Designing a nanobody against an eL8-family protein

The surface this nanobody covers is mostly helical, with a nonpolar patch of methionine, phenylalanine and alanine and, nearby, positively charged lysine and arginine side chains. It belongs to a ribosomal protein eL8/eL30/eS12/Gadd45 domain-containing protein from Selenomonadaceae. Every structure and binding outcome here is computed rather than measured.

Target sequence: MNEQKIFNLLGMAQRAGRIASGDFAVTKAVEGKKARLLLVAKDASEETRKRYRQLAAKAKIELFYLGDRELLGHCIGKDFRAVAAVLDAGFANAIAKHCRSDSDTGVD

Starting nanobody: QVQLVESGGGMVQPGGSLRLSCAASGFRLGSHNVHWVRRAPGKGPEWVSTIDGEDDDTYYADSVKGRFTISRDNAKNTLYLQMNSLKPEDTALYYCAKFANGYVPKGDDLDYWGQGTQVTVSS

Predicted structure:
Amino acid sequence: MNEQKIFNLLGMAQRAGRIASGDFAVTKAVEGKKARLLLVAKDASEETRKRYRQLAAKAKIELFYLGDRELLGHCIGKDFRAVAAVLDAGFANAIAKHCRSDSDTGVD
Amino acid sequence: QVQLVESGGGMVQPGGSLRLSCAASGFRLGSHNVHWVRRAPGKGPEWVSTIDGEDDDTYYADSVKGRFTISRDNAKNTLYLQMNSLKPEDTALYYCAKFANGYVPKGDDLDYWGQGTQVTVSS
């Protein structure tokens, strides 16, 4: 996993208007079938991680654990963020490719 | 001093083509993410396209996919937007931009914009 590249891609997607972040916005994006990929901070609570695993499984979208809440929030110009959703297929595919690169995606 | 200067706008009929240029100075395009954004009359800014500074991967808004192509010439330090099959709804002031994206090296985290170049698509 190339975290630096992934954070750069997330920042670009945010400036393109293609990121939802935080529990409310991400949940709405998944329910509205706009979310293409979920990213959850590694230091999110076990309850939060379980919630988003279940949400992603129901919606049949990929989920990866990435960085921590400070890094995830910072890369999209926010404070702390436990979760972000990528709303564009192009950005989502690029980010997922780097999440899968040189590592097992079965972290959970 | 970071500067971005757009050119190549003009009037064109529907179905026509234009190529926009953005001359950059004060930084190297080949190491930064650079974007095209447009502002149609009476509307807010709309992201159009991005080129990744590290690997040249490109990204497009759905409204322009298949018609517009972003590219970069590192030797000339110039960004391009090739616009084909132009439609009246493409009428806008087009800007190139280098955005602060929150994940930046220490020092400089500012947005930079050009002055824009006008594209008008009408019969």
């Amino acid at each position: 996993m190339n975290e630096q590249k992934i954070f750069n891609l997330l920042g670009m997607a945010q400036r393109a208007g293609r990121i939802a972040s935080g529990d409310f916005a991400v949940t709405k994006a998944v329910e509205g079938k706009k979310a293409r990929l979920l990213l959850v901070a590694k230091d999110a609570s076990e309850e939060t991680r379980k919630r988003y695993r279940q949400l992603a499984a129901k919606a049949k979208i990929e989920l990866f654990y990435l960085g921590d809440r400070e890094l995830l929030g910072h890369c999209i110009g926010k404070d702390f963020r436990a979760v972000a959703a990528v709303l564009d297929a192009g950005f989502a595919n690029a980010i997922a490719k780097h999440c899968r690169s040189d590592s097992d995606t079965g972290v959970d | 001093q970071v500067q971005l200067v757009e050119s190549g706008g003009g009037m064109v009929q529907p179905g026509g083509s234009l190529r926009l240029s953005c001359a950059a100075s004060g930084f190297r395009l080949g190491s930064h993410n650079v974007h095209w954004v447009r502002r149609a009359p009476g509307k807010g800014p709309e992201w159009v396209s991005t080129i990744d500074g590290e690997d040249d991967d490109t990204y497009y808004a759905d409204s322009v996919k298949g018609r517009f192509t972003i590219s970069r010439d590192n030797a000339k330090n110039t960004l391009y937007l090739q616009m084909n099959s132009l439609k009246p709804e493409d009428t806008a002031l087009y800007y190139c931009a280098k955005f602060a994206n929150g994940y930046v090296p220490k020092g400089d985290d500012l947005d930079y914009w050009g002055q824009g170049t006008q594209v008008t698509v009408s019969s």

Numbering runs sequentially along each chain, not by an antibody scheme. All substitutions are in the binder, and each mutant is compared with the working design, the best so far.

If the binder carries G102D/D111P, does its predicted binding get stronger?

Result: Yes, it strengthens, and both CDR3 substitutions enter the working design. Position 102 moves its backbone hydrogen bond from target H74 to R15, while proline at 111 gives up a salt bridge to R15. The binder shifts, adding a backbone hydrogen bond from its N101 to R15 and bringing its Y59 against target M12. Neither substitution can take the credit alone.

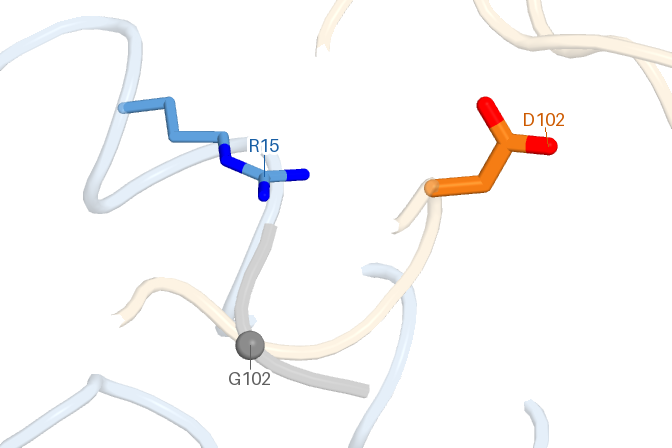
G102D beside target R15, with the old side chain gray, the new one orange and target residues blue. The close-ups each come from a single predicted structure, whose polar contacts are dashed; a bond that most other predictions lack is treated as absent in the text.

Is N33F/E54Y a good idea or a bad one for binding?

Result: Bad; predicted binding drops sharply. N33 in CDR1 rests on target M12, and E54 in CDR2 pairs with target K5. With aromatic rings at both, no reliable pose emerges. Crowding near M12 is one possible cause.

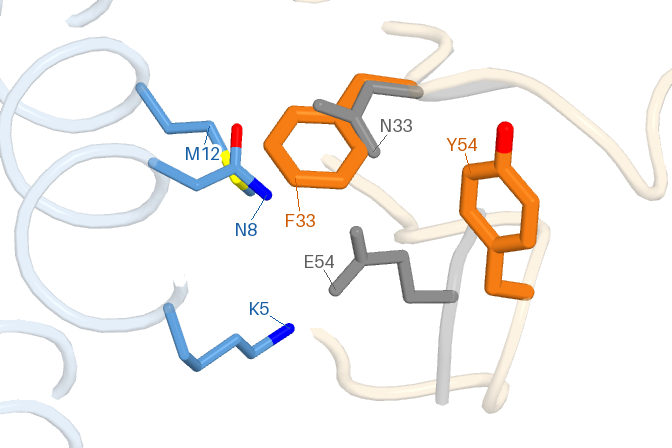
N33F/E54Y with target K5, N8 and M12.

Relative to the working design, is N33D a tighter or a looser binder?

Result: Far looser, by prediction, with no dependable pose. Aspartate is about the size of asparagine, so bulk is an unlikely explanation. A negative charge may be costly against the nonpolar side chain of target M12.

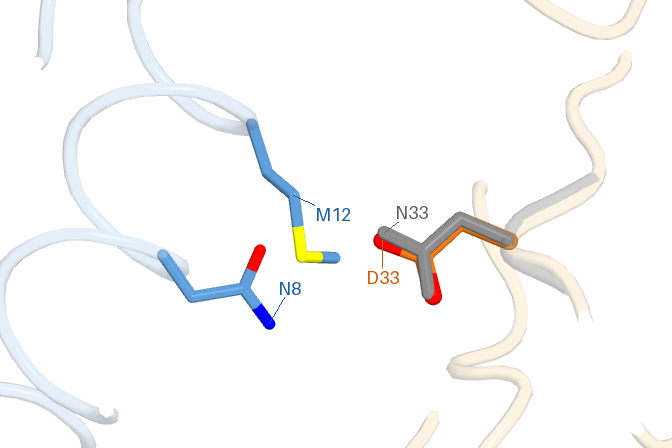
N33D with target N8 and M12.

Would E54Q/D109Q strengthen binding?

Result: No, it is predicted to weaken. The neutral amides lose two salt bridges, from binder E54 to target K5 and from D109 in CDR3 to target R15. New contacts elsewhere, including a bridge from binder D57 to K5, apparently fail to compensate.

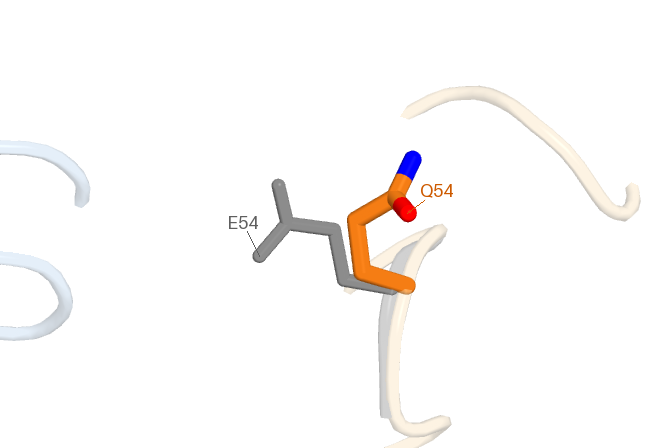
E54Q, with no target residue near enough to draw.

What about E54W/Y59M: good idea or bad?

Result: Bad; computed affinity falls steeply, and the pose is uncertain. Besides removing a bridge to target K5, this mutant replaces the CDR2 tyrosine that spans target L9, M12, G90, F91 and A94. A flexible methionine may cover that patch less well than a broad ring.

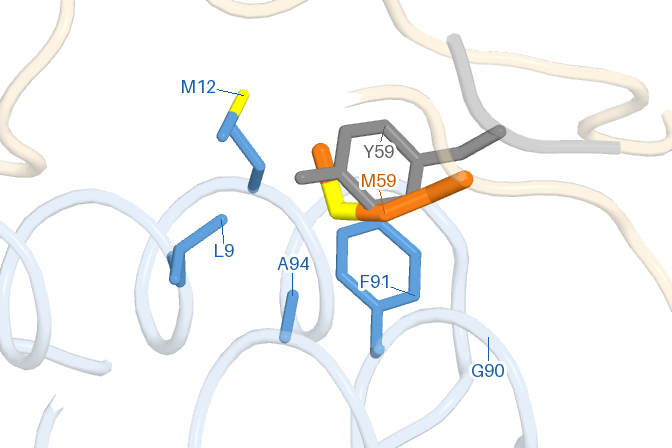
Y59M with target L9, M12, G90, F91 and A94.

Does D52N/Y59R bind more tightly or more loosely?

Result: Much more loosely in the prediction, which cannot place it with confidence. D52 in CDR2 touches target M12 and pairs with K5, and asparagine removes its charge. Arginine at 59 meanwhile brings a charge to the nonpolar patch. Either could be responsible.

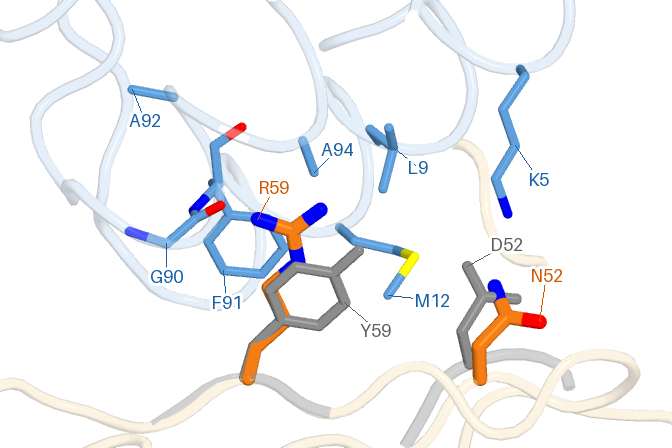
D52N/Y59R with target K5, M12, F91 and their neighbors.

If the binder carries N33R/D109N, does binding improve?

Result: No, modelled binding weakens greatly, leaving no trustworthy pose. A long, charged arginine probably fits poorly beside target M12, and asparagine at 109 cannot keep the salt bridge to target R15.

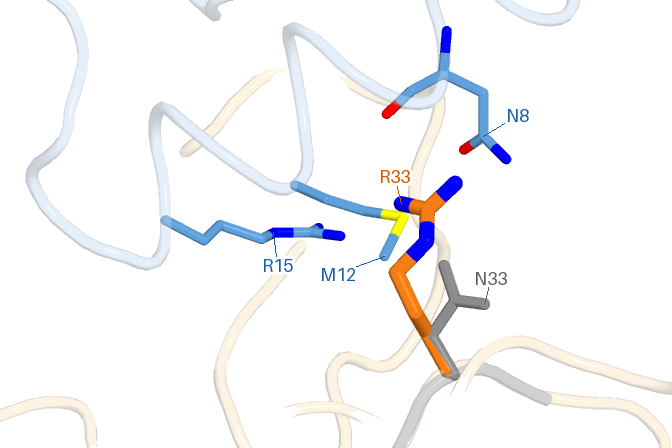
N33R with target N8, M12 and R15.

Is N101L a good move or a bad one?

Result: Bad; expected binding drops a long way. N101 in CDR3 makes a backbone hydrogen bond to target R15, which leucine could in principle keep. With no reliable pose for the mutant, the contacts do not explain the loss.

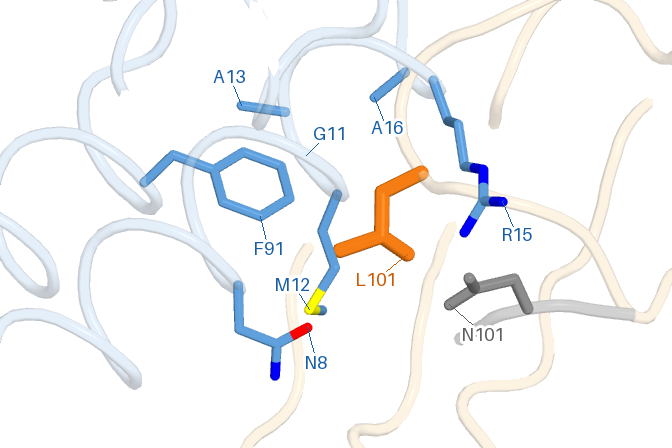
N101L amid target residues including N8, M12 and R15.

Tighter or looser: where does D55E/D109R fall?

Result: Far looser, as computed, and without a settled pose. D55 in CDR2 pairs with target K5, and glutamate keeps that charge on a longer arm. Arginine at 109 reverses the charge facing target R15, making repulsion a plausible cause, though it is not tested alone.

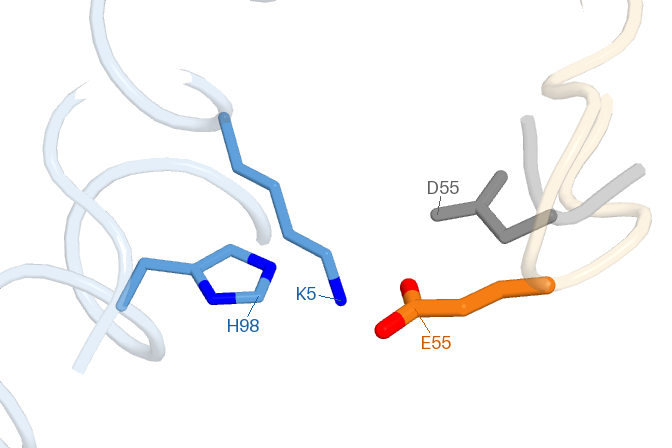
D55E with target K5 and H98.

Would V104Y make binding stronger?

Result: No, predicted binding stays about the same, so valine remains. This CDR3 valine touches target H74 and makes a backbone hydrogen bond to R15. Tyrosine instead lies against G11, Q14, R15 and C75 through G77, while binder P105 loses its contacts with the first three. The gains and losses may cancel.

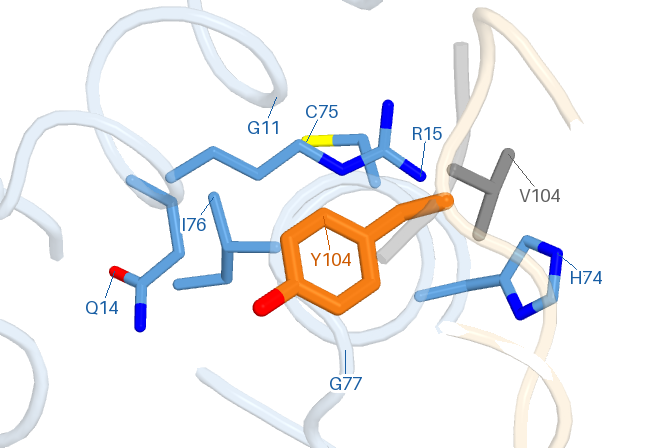
V104Y with target G11, Q14, R15 and H74 through G77.

And F99T/D109G, good idea or bad?

Result: Bad; modelled affinity plunges, and no clear pose remains. Both CDR3 residues hold target R15, F99 by packing and D109 by charge. Arginine pairs well with rings and carboxylates, and this mutant removes one of each.

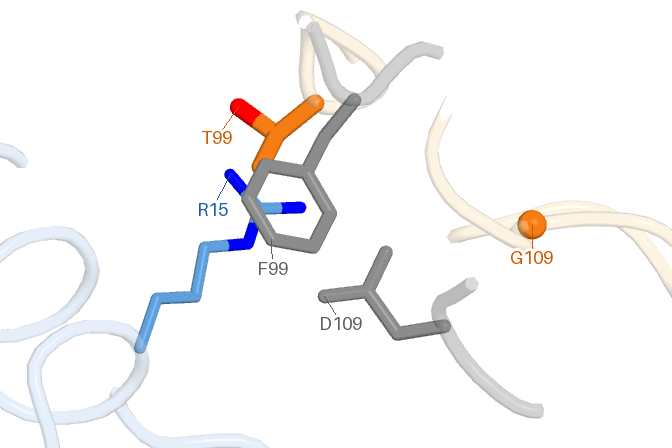
F99T/D109G with target R15.

Compared with the working design, is D55Q/V104H tighter or looser?

Result: Much looser, by prediction. Glutamine gives up a salt bridge to target K5, and histidine puts a polar ring where valine meets target H74. The pose is too uncertain to suggest which matters more.

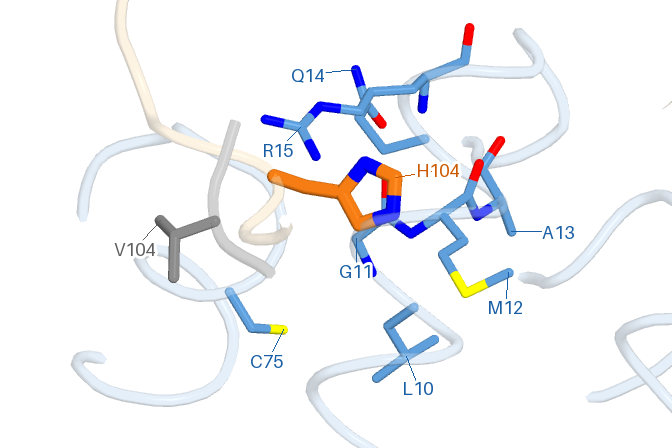
V104H with target residues including G11, Q14, R15 and C75.

If the binder carries Y59G/D109G, does it hold on more strongly?

Result: No, computed binding is far weaker, with no convincing pose. The glycines remove both the ring over target F91 and the acid paired with target R15, and may also make the backbone too flexible.

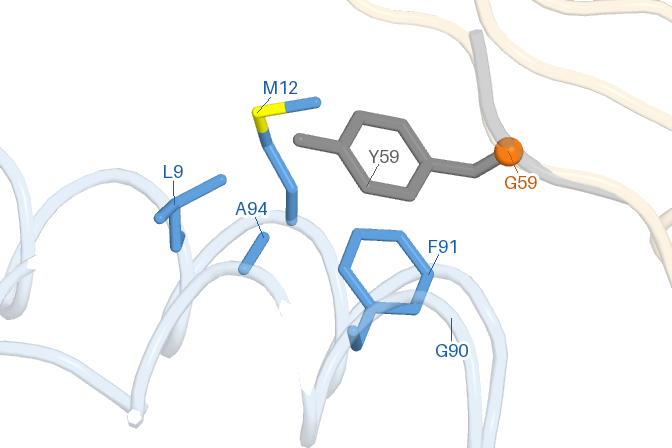
Y59G with target L9, M12, G90, F91 and A94.

Is F99Y good or bad for binding?

Result: Good; predicted affinity rises, and Y99 joins the working design. Tyrosine keeps an aromatic ring against target R15. Its hydroxyl shows no new hydrogen bond to the target, and binder P105 loses contact with target G11 and R15, so the contacts leave the gain unexplained.

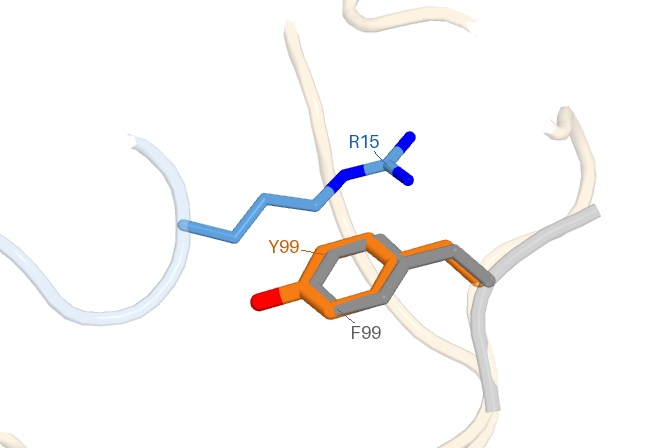
F99Y with target R15.

Is the T50R mutant a tighter or a looser binder?

Result: Far looser in the model, with no reliable placement. T50 in CDR2 only grazes target M12, but light contact need not mean spare room. Arginine probably brings too much bulk and charge to this nonpolar spot.

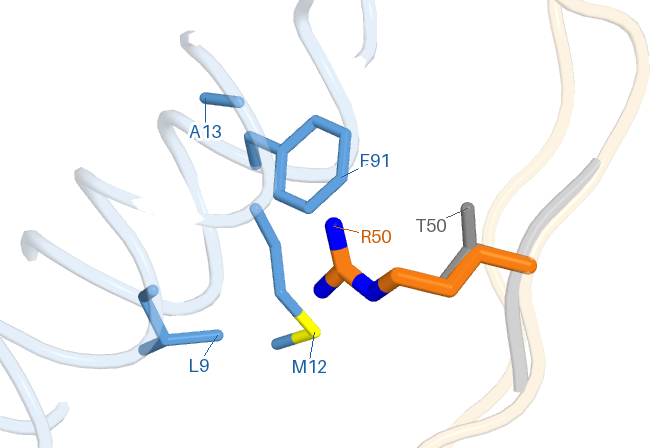
T50R with target L9, M12, A13 and F91.

Would V104F/G107K strengthen binding?

Result: Yes, it is predicted to, and both substitutions are carried forward. In the working design, V104 now lies against target G11, R15, I76 and G77; phenylalanine instead meets F7, H74 and C75, whose rings and sulfur suit an aromatic partner. Lysine at 107 in CDR3 forms a salt bridge to target D79, where glycine has no lasting contact. Binder N33 and D52 also gain hydrogen bonds to target N8. The benefit may come from either substitution or both.

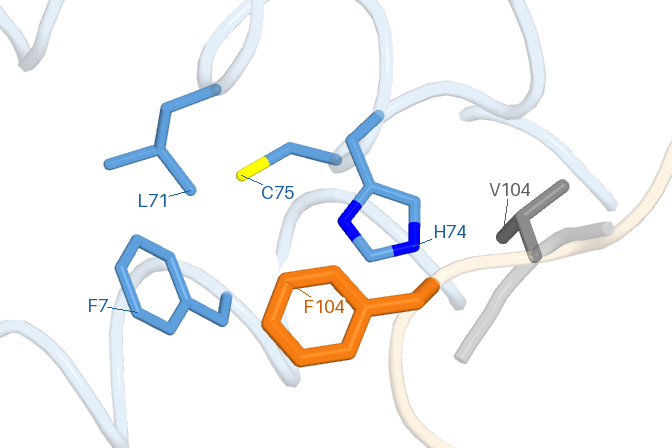
V104F with target F7, L71, H74 and C75.

How about Y99Q/Y103L, good idea or bad?

Result: Bad; expected affinity falls sharply, and the pose becomes doubtful. Y99 leans on target R15, while Y103, also in CDR3, hydrogen-bonds to target Q4 and touches F7 and N8. The replacements probably cannot reproduce what these two rings provide.

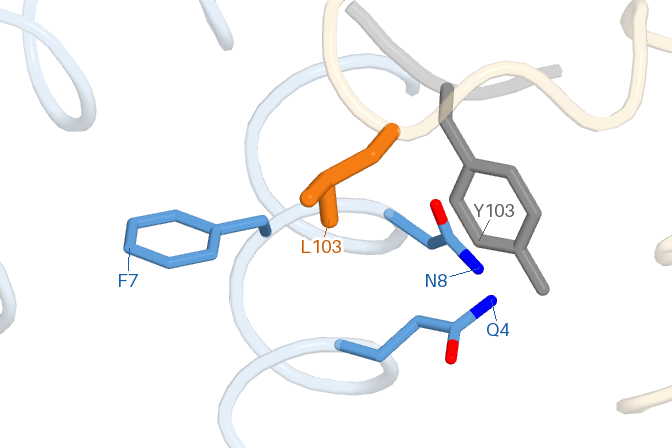
Y103L with target Q4, F7 and N8.

Does L29I/E54F bind more tightly or more loosely?

Result: Neither; computed affinity roughly matches the working design, which stays unchanged. Position 29 in CDR1 has no persistent target contact with either side chain. Position 54 trades its bridge to target K5 for packing against N8, suggesting that this particular bridge is replaceable.

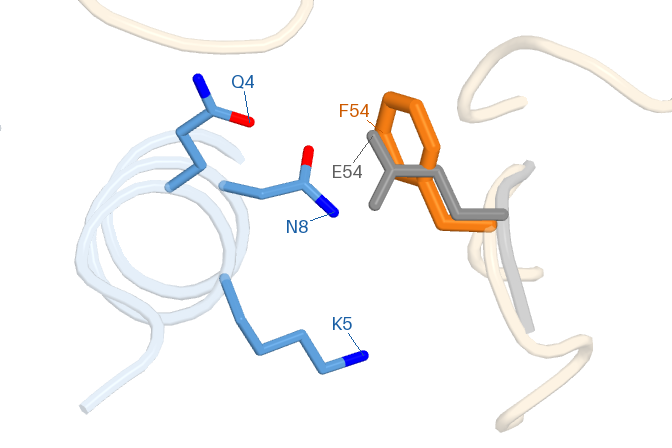
E54F with target Q4, K5 and N8.

If the binder carries Y59I/F104H, does binding get stronger?

Result: No, it is predicted to weaken greatly. Isoleucine still touches target G90 and F91 but loses L9, M12 and A94. Histidine keeps target C75 and adds a backbone hydrogen bond to R15, but loses F7 and H74. Two hydrogen bonds to target N8 also disappear. Reduced packing at both sites is a likely cause.

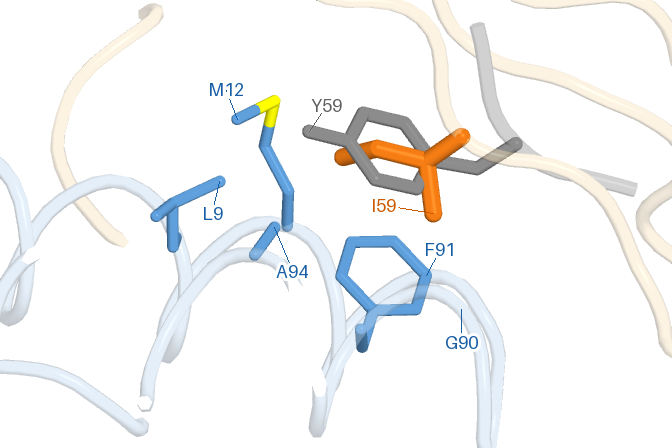
Y59I with target L9, M12, G90, F91 and A94.

The best design overall carries F99Y/G102D/V104F/G107K/D111P. It is predicted to bind far better than the starting nanobody, with a confidently modelled interface.

Final sequence: QVQLVESGGGMVQPGGSLRLSCAASGFRLGSHNVHWVRRAPGKGPEWVSTIDGEDDDTYYADSVKGRFTISRDNAKNTLYLQMNSLKPEDTALYYCAKYANDYFPKKDDLPYWGQGTQVTVSS

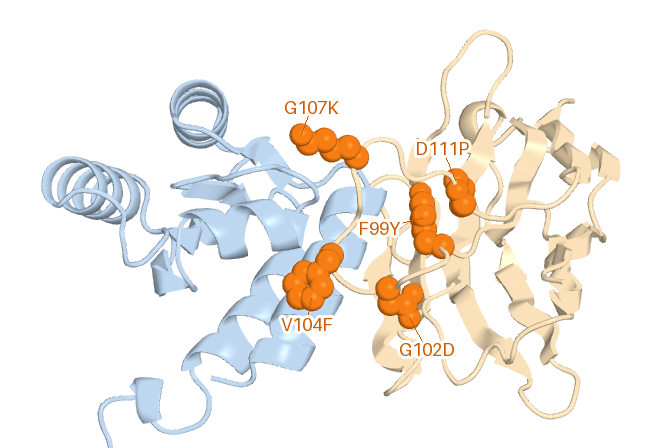
The final complex, with the target pale blue, the binder pale orange and side chains that differ from the start as orange spheres.

So what does this target want from a binder? The predictions favor aromatic cover for its nonpolar surfaces: binder Y59 across target M12 and F91, framework W47 against target A16, R18 and F91, and binder Y103 and F104 around target F7. At target R15, they favor a ring at binder 99, tyrosine over phenylalanine, alongside an acid at 109 and backbone hydrogen bonds from 101 and 102. The favored design also matches charges, with binder D52 and D55 near target N8 and K5 respectively, binder K65 paired with target D88, and binder K107 with target D79. Many of these preferences rest on paired substitutions or on contacts alone.

There appears to be some freedom at binder positions 29, 54 and 104. The predictions argue against charge at 33, arginine at 50 and leucine at 101, each tested alone, and every mutant that gives up Y59 or D109 is predicted to bind more weakly.